# Substitutions in a nanobody against a bacterial nucleotidyl transferase domain

The target is a bacterial polymerase nucleotidyl transferase domain-containing protein.

Target sequence: MSAVPTLESEAIAKLCRAHGVSRLVIFGSAVRGDWDPATSDLDFLVEFHPSTPSLFGAYFNLKDGLEQLLGSPVDLVMARAMENPYFADSVAENSRVMYAA

Starting nanobody, numbered sequentially along the chain: EVQLVESGGGLVQPGGSLTLSCAASGFTFSKYVLAWYRQAPGKKRELVAGIFRYNYAAYMDSVKGRFTISRDNAKNSVYLQMNSLRAEDTAVYYCARENPRPRGSPERYFSWGQGTLVTVSS

Predicted starting complex, target first:
């Protein structure tokens, strides 16, 4: 149930501020409680501030930062993916806001 | 093995249009971020456009409004529609995929195609 890495809210907030993140949501197995440190990625949904320059760079820099902070592979998904109704349903069932600007 | 094969390059007049294609194999295409990079003679390779999972796209400023990246997960293909071409768009264009990082690795690696040459000249 609590096998996931410790999710230090201030460290995550600092990383989000550095990369122009307006909202970061954890979802999937880490919230569901069946996350396996040996095989599971940590799943995040991200929304960037509209004025964030170099969105492609910000995405990969955030992904790298989260992976280094948390010591696990990260699957980082852009918030616009919620326009897919099957994906949106899966996120709605098992998600938690980690950062909001 | 990851393979990315670009096609569609050629000679085109300024103001013209060209569609680049990249056929991908050897990986689960729908799970990856794909991108087009370009390299002009004497310059560093630069990002042109990227396409995230679920078709969200991002562009370098100089191509916004002129270029459109898209993907077709059923055909394992990514495309770059280039309109209103300018002489400064002349470059070799490369299809790229981000490689998964080994756990704990500080470096990010990309898989690249061989490139396709686009020449914009009158």
């Amino acid at each position: 149930m609590s096998a996931v890495p410790t999710l230090e809210s201030e460290a995550i907030a600092k990383l989000c501020r550095a990369h122009g993140v307006s909202r970061l949501v954890i979802f999937g197995s880490a919230v569901r409680g069946d996350w396996d440190p040996a095989t599971s990625d940590l799943d995040f949904l991200v929304e960037f501030h509209p004025s964030t320059p170099s969105l492609f760079g910000a995405y990969f820099n955030l992904k790298d930062g989260l992976e280094q902070l948390l010591g696990s592979p990260v699957d980082l998904v852009m918030a616009r993916a919620m326009e897919n109704p099957y994906f949106a349903d899966s996120v709605a069932e098992n998600s938690r806001v980690m950062y909001a600007a | 093995e990851v393979q990315l094969v670009e096609s569609g390059g050629g000679l085109v007049q300024p103001g013209g249009s060209l569609t680049l294609s990249c056929a991908a194999s050897g990986f689960t295409f729908s799970k990856y971020v794909l991108a087009w990079y370009r390299q002009a003679p004497g310059k560093k390779r630069e990002l042109v456009a990227g396409i995230f999972r679920y078709n969200y796209a991002a562009y370098m400023d100089s191509v916004k409004g002129r270029f459109t990246i898209s993907r077709d997960n059923a055909k394992n293909s990514v495309y770059l529609q280039m309109n209103s071409l300018r002489a400064e768009d002349t470059a070799v264009y490369y299809c790229a995929r981000e490689n998964p990082r080994p756990r704990g690795s500080p470096e990010r690696y990309f898989s690249w195609g061989q490139g396709t040459l686009v020449t914009v000249s009158s």

None of these binders has been made or tested, so every structure and binding effect is a prediction.

## K31->S, V33->I, Y54->G and R103->S

What happens to binding if we make these four substitutions in the starting nanobody, our first reference? Predicted binding gets weaker.

In the reference, binder V33 rests against target F56, Y59 and F60, binder Y54 against target V77, A81 and N84, and binder R103 against target P73. Binder K31 has no steady partner. The new design cannot be placed reliably on the target, so contacts cannot explain the loss.

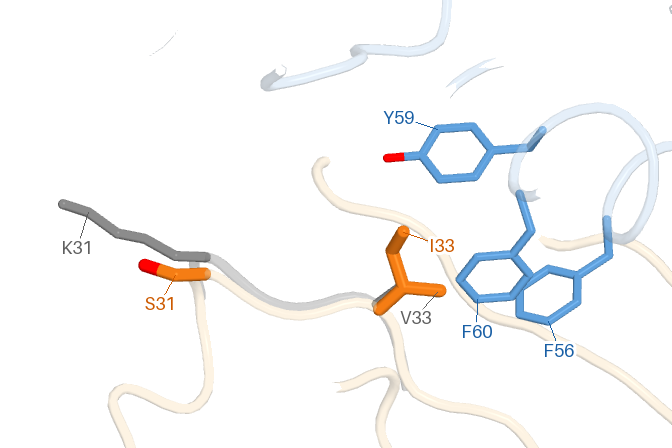
Binder V33->I and K31->S with target F56, Y59 and F60; old side chains are gray, new ones orange and target residues blue. These views use one predicted model apiece and draw its polar contacts as dashes; the text goes by what most predictions agree on, which may be fewer bonds.

## V33->W and Y56->W

Do V33->W and Y56->W cost us anything in binding? Yes, the prediction is that binding is lost, and we keep the reference.

Binder V33 already meets the target's aromatic cluster of F56, Y59 and F60, while binder Y56 lies against target L55, M78 and R80. Tryptophan may be too bulky at either site, but there is no trustworthy pose to confirm this.

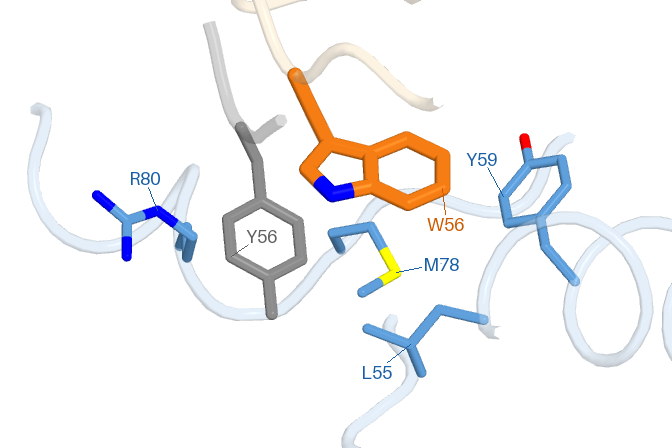
Binder Y56->W with target L55, Y59, M78 and R80.

## Y56->D and A58->D

Is binding lost with Y56->D and A58->D? No, a gain is predicted, and this design becomes the reference.

In the binder's CDR2, D56 gives up the tyrosine's contacts with target L55 and M78 but forms a salt bridge with target R80. Binder A58 touched only target L55, whereas D58 lies against target L55 and F56 and hydrogen bonds to their backbone. Each carboxylate finds a polar partner to offset its partial burial, so either or both may account for the gain.

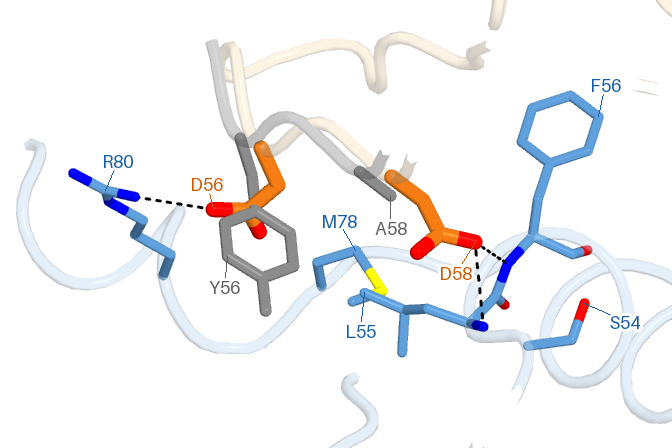
Binder Y56->D and A58->D with target S54, L55, F56, M78 and R80.

## I51->S and R101->N

Would I51->S and R101->N hurt how this binder sticks? Yes, they are predicted to hurt, so neither is kept.

Binder R101, in CDR3, hydrogen bonds to the backbone of target D64; the shorter asparagine only grazes target E67. Binder R108 also loses touch with target D64. Binder position 51 has no steady target contact either way, though serine there might weaken the nanobody's own core.

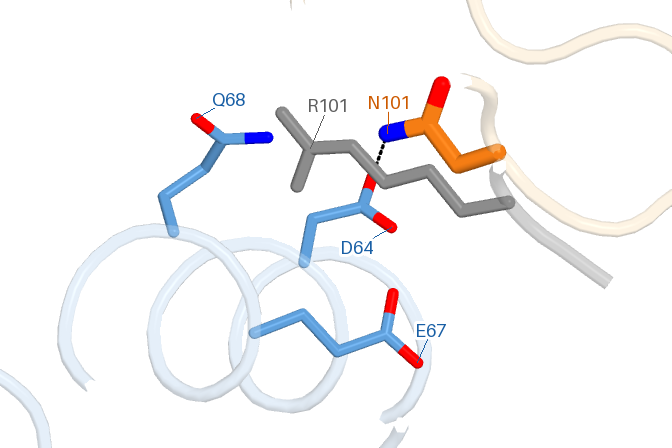
Binder R101->N with target D64, E67 and Q68.

## F52->Y and Y109->R

What happens if we go with F52->Y and Y109->R? Predicted binding improves, giving a new reference.

Binder Y109 had no steady partner, but R109 lies against target F60, hydrogen bonds to N61 and forms a salt bridge with D64. Binder Y52 retains target F56, Y59 and M78 while losing L55. Binder D58 trades its backbone hydrogen bonds for a salt bridge with target R80. The arginine seems the likelier source of the gain, although it is not tried alone.

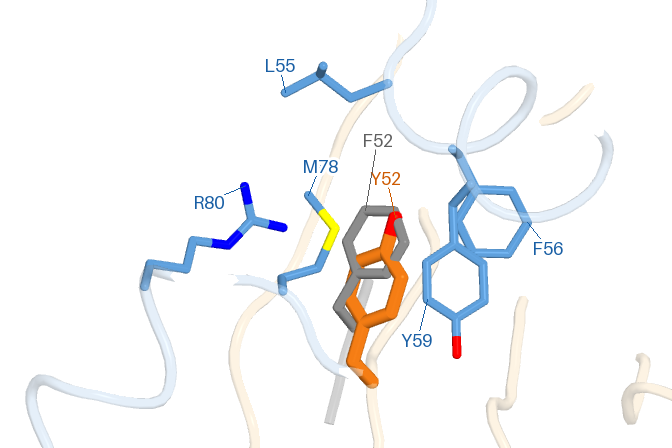
Binder F52->Y with target L55, F56, Y59, M78 and R80.

## V33->I, Y52->F, Y54->F and P100->K

Does this set cost us any binding? No, it gains binding in the model, and all four substitutions enter the reference.

The pose shifts. Binder I33 keeps the aromatic cluster, binder F52 recovers target L55, and binder K100 makes a backbone hydrogen bond to target K63. Binder F54 keeps target A81 but loses V77 and F87. Binder D58 leaves target R80 and regains its backbone hydrogen bonds. A snugger hydrophobic fit is plausible, but no single substitution can be credited.

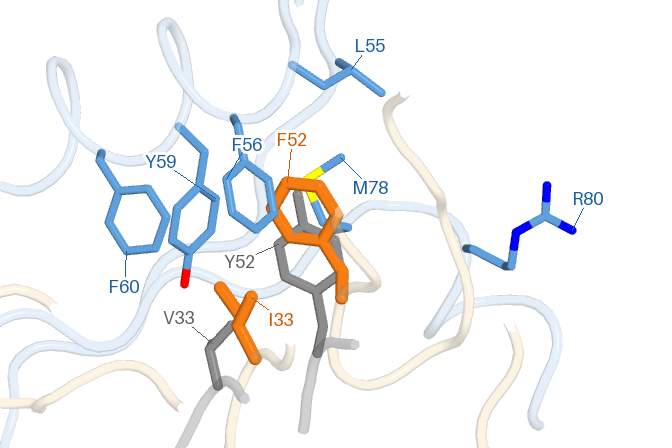
Binder Y52->F and V33->I with target L55, F56, Y59, F60 and M78.

## I33->F, L34->I, G50->M and F110->M

Is binding lost with these four substitutions? Yes, predicted binding declines sharply, and the reference stands.

Binder M50 reaches the aromatic cluster from where glycine left space. In the shifted pose, binder residues 33, 34, 35 and 52 all lose target F56, and binder M110 lacks the old ring's contacts with target F56 and F60. The added bulk at binder positions 33 and 50 probably crowds the pocket that receives target F56.

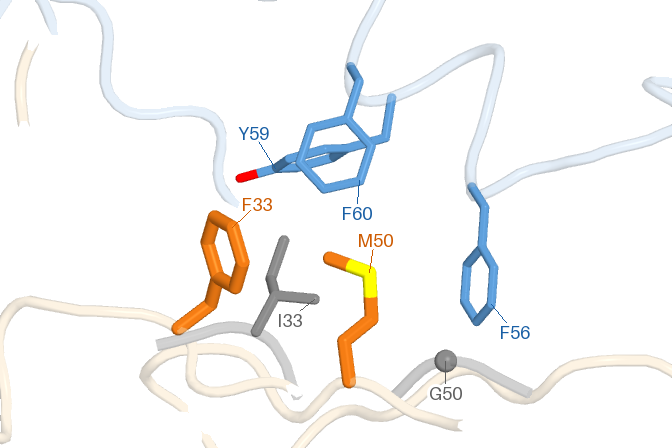
Binder I33->F and G50->M with target F56, Y59 and F60.

## K100->G and R101->Y

Would K100->G and R101->Y hurt the binder's hold? Yes, they are expected to hurt, and we set them aside.

Binder G100 merely brushes target K63, without the lysine's backbone hydrogen bond. Binder R101 grazed target P73, and Y101 finds no steady partner here. Glycine may leave CDR3 too flexible to stay against the target.

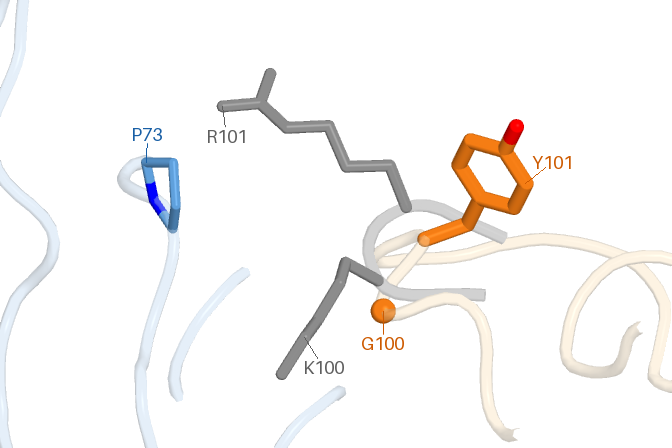
Binder K100->G and R101->Y with target P73.

## F52->W and R101->L

What happens to binding with F52->W and R101->L? It is predicted to weaken, so the reference is unchanged.

Binder W52 meets target L55, F56, Y59 and M78, just as phenylalanine does. Binder L101 has no steady contact, and the backbone hydrogen bond from binder K100 to target K63 disappears. The cost could lie in that loop or in a poorer fit of the larger ring; the contacts do not settle which.

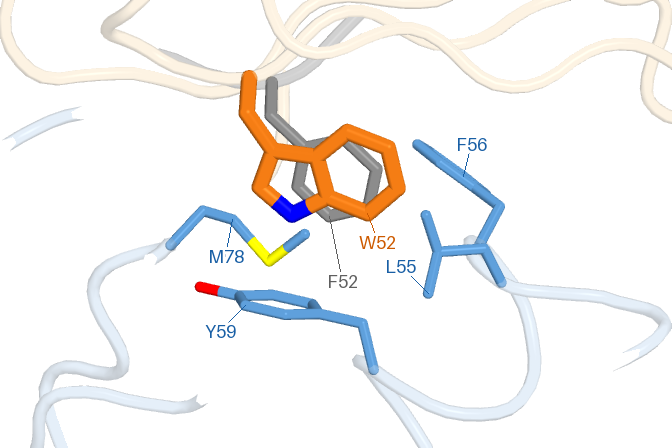
Binder F52->W with target L55, F56, Y59 and M78.

## F52->L, E98->R, R101->L and F110->Y

Do these substitutions cost us anything? Yes, a great deal of predicted binding is lost, and none is carried forward.

Binder L52 retains only target Y59, binder Y110 loses target F56 and F60, and the shifted pose separates binder I33 and A35 from target F56. New salt bridges join binder R98 to target D64 and binder K100 to target D41, while binder L101 reaches target E67, S72 and P73. These additions apparently cannot replace the hydrophobic center.

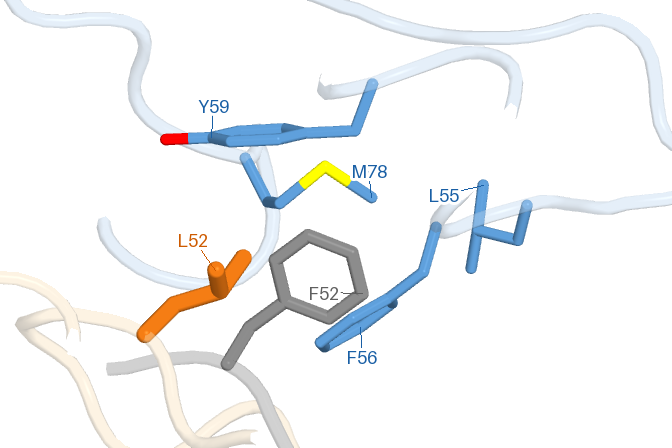
Binder F52->L with target L55, F56, Y59 and M78.

## R101->Y and P102->E

Is binding lost with R101->Y and P102->E? No, computed binding is gained, and this design becomes the reference.

Where arginine only grazed target P73, binder Y101 sits against target P73 and D41 and hydrogen bonds to the latter. Binder R103 now lies along target D64 and E67, forming a salt bridge with E67. Binder position 102 has no steady contact before or after. The same tyrosine found no partner alongside K100->G, so its value seems to depend on the surrounding loop, which replacing the proline may reshape.

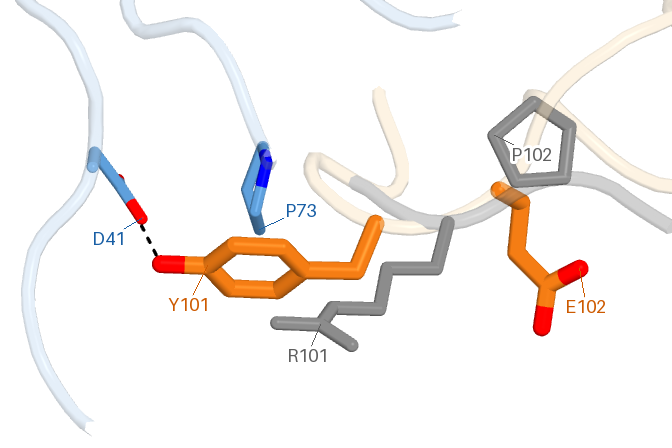
Binder R101->Y and P102->E with target D41 and P73.

## I33->T, L34->M, D56->G and E98->D

Would this combination hurt how the binder sticks? Yes, it is predicted to hurt badly, so we keep the reference.

As the pose shifts, the smaller, polar binder T33 loses target Y59 and F60, and binder residues 34 and 35 lose target F56. Binder G56 has no side chain to pair with target R80. Binder D98 forms a salt bridge with target K63 but gives up the glutamate's contact with target F60. Both the thinner packing and the missing CDR2 salt bridge probably contribute.

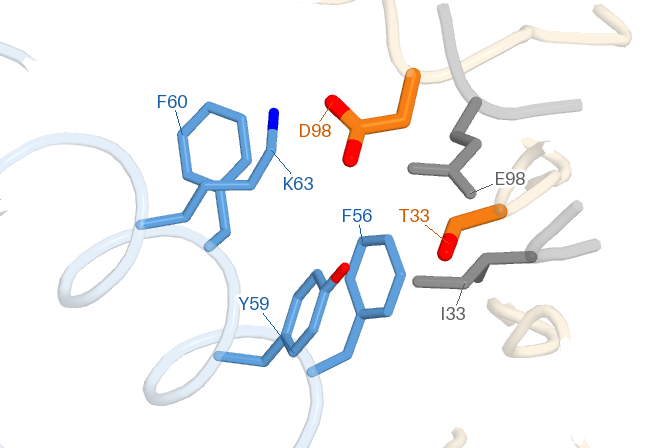
Binder I33->T and E98->D with target F56, Y59, F60 and K63.

## F52->Y and F54->D

What happens if we go with F52->Y and F54->D? Modelled binding gets much weaker, and neither is kept.

Binder F54 rests against target R80 and A81, whereas D54 only skims them and M78, forming no salt bridge. Binder Y52 again loses target L55. Since that tyrosine appeared in an earlier improvement, suspicion falls mainly on exchanging the ring at binder position 54 for an unpaired charge.

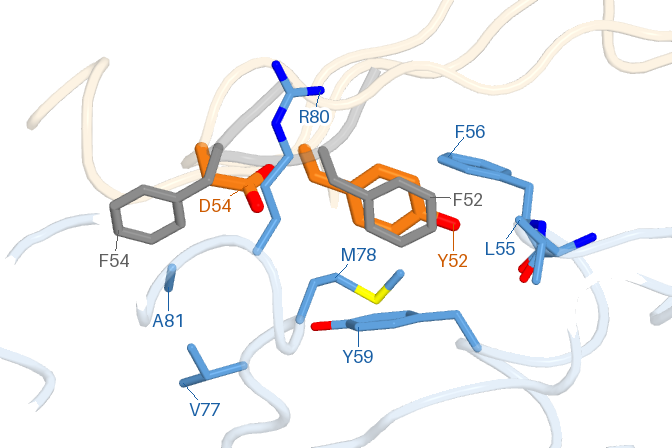
Binder F52->Y and F54->D with target L55, F56, Y59, M78, R80 and A81.

## F52->D and R109->Y

Do F52->D and R109->Y cost us any binding? Yes, the predicted loss is large, and the reference stays.

This design has no reliable pose, so we can reason only from what is removed. Aspartate puts a charge where binder F52 meets the hydrophobic target L55, F56, Y59 and M78. Tyrosine cannot reproduce the salt bridge from binder R109 to target D64.

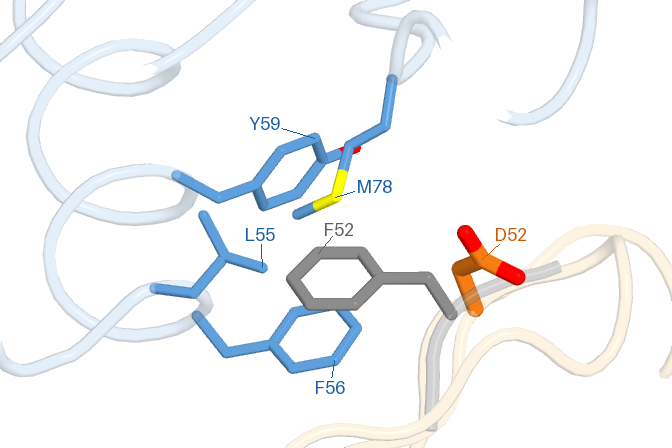
Binder F52->D with target L55, F56, Y59 and M78.

## R53->L and D56->S

Is binding lost with R53->L and D56->S? Yes, it is expected to decline, so we drop both.

Binder L53 loses the arginine's salt bridge with target D75 and finds nothing in return. Binder S56 loses the bridge with target R80 and only brushes that residue and M78. Binder F54 also slips off target R80. Charge pairing in CDR2 appears to matter, though the two bridges cannot be weighed separately.

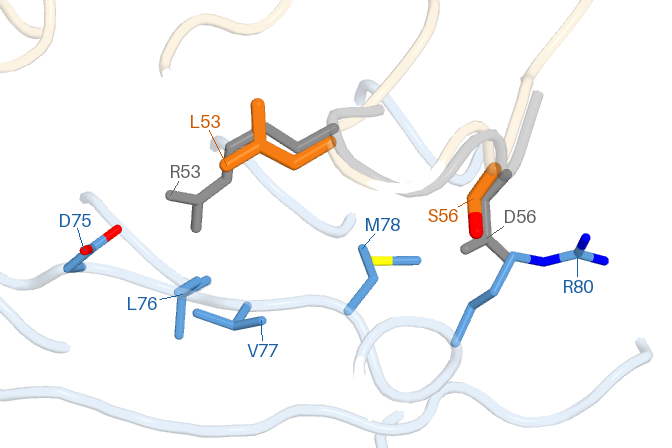
Binder D56->S and R53->L with target D75, M78 and R80.

## N55->G, D56->G, E102->V and R109->S

Would these four substitutions hurt the binder's hold? Yes, they are predicted to hurt severely, and the reference remains.

Binder G55 and G56 only graze target R80, with the aspartate's salt bridge gone. Binder S109 loses target F60 and D64, while binder position 102 still has no steady partner. The pose shifts, breaking the hydrogen bonds from binder K100 and Y101 to target K63 and D41. Removing charged anchors from two loops at once likely unseats the binder.

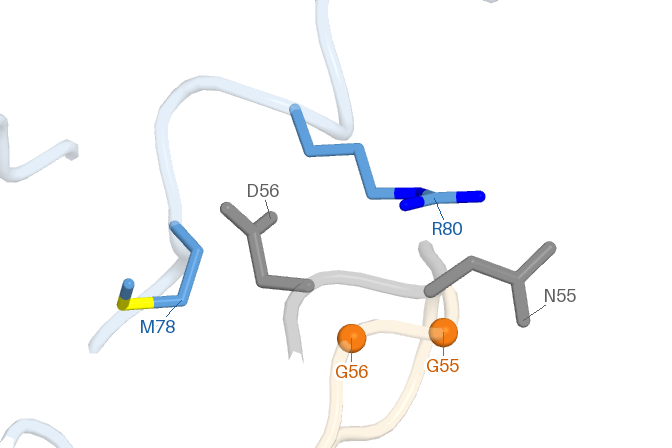
Binder D56->G and N55->G with target M78 and R80.

## What this target wants from a binder

The best design is the reference established by R101->Y and P102->E. It also carries V33->I, Y54->F, Y56->D, A58->D, P100->K and Y109->R, and is predicted to bind far better than the start, with a confidently modelled interface.

Final sequence: EVQLVESGGGLVQPGGSLTLSCAASGFTFSKYILAWYRQAPGKKRELVAGIFRFNDADYMDSVKGRFTISRDNAKNSVYLQMNSLRAEDTAVYYCARENKYERGSPERRFSWGQGTLVTVSS

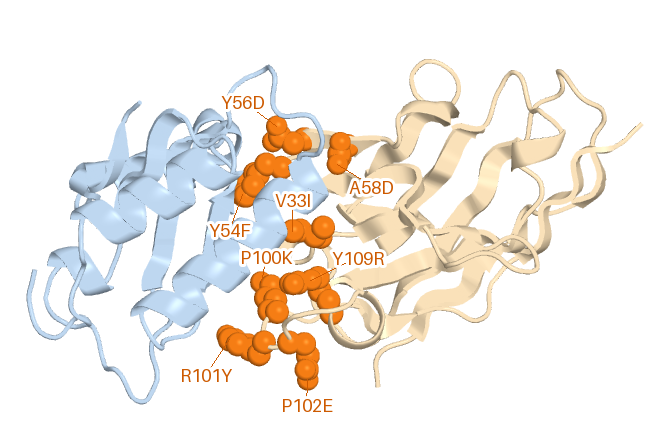
The final complex, with the target pale blue, the binder pale orange and side chains that differ from the start as orange spheres.

The predictions favor a closely fitted hydrophobic center around target F56, Y59 and F60. The binder supplies it through a branched aliphatic residue at 33, phenylalanines at 52 and 110, and A35 and L47. Tyrosine can serve at binder position 52, and an aromatic ring at 54 covers target A81.

Around that center, they favor matched polar partners. Binder R53, D56, R103 and R109 pair with target D75, R80, E67 and D64, respectively. Binder D58 hydrogen bonds to the backbone of target L55 and F56, and a suitably shaped CDR3 lets binder K100 and Y101 reach target K63 and D41.

Because the substitutions come in groups, each positional preference is an inference. With that caution, the predictions argue against bulky residues at binder positions 33 and 50, a small or charged residue at 52 or 54, and glycine or serine in place of the charged anchors. They also suggest that new salt bridges do not compensate for uncovering target F56.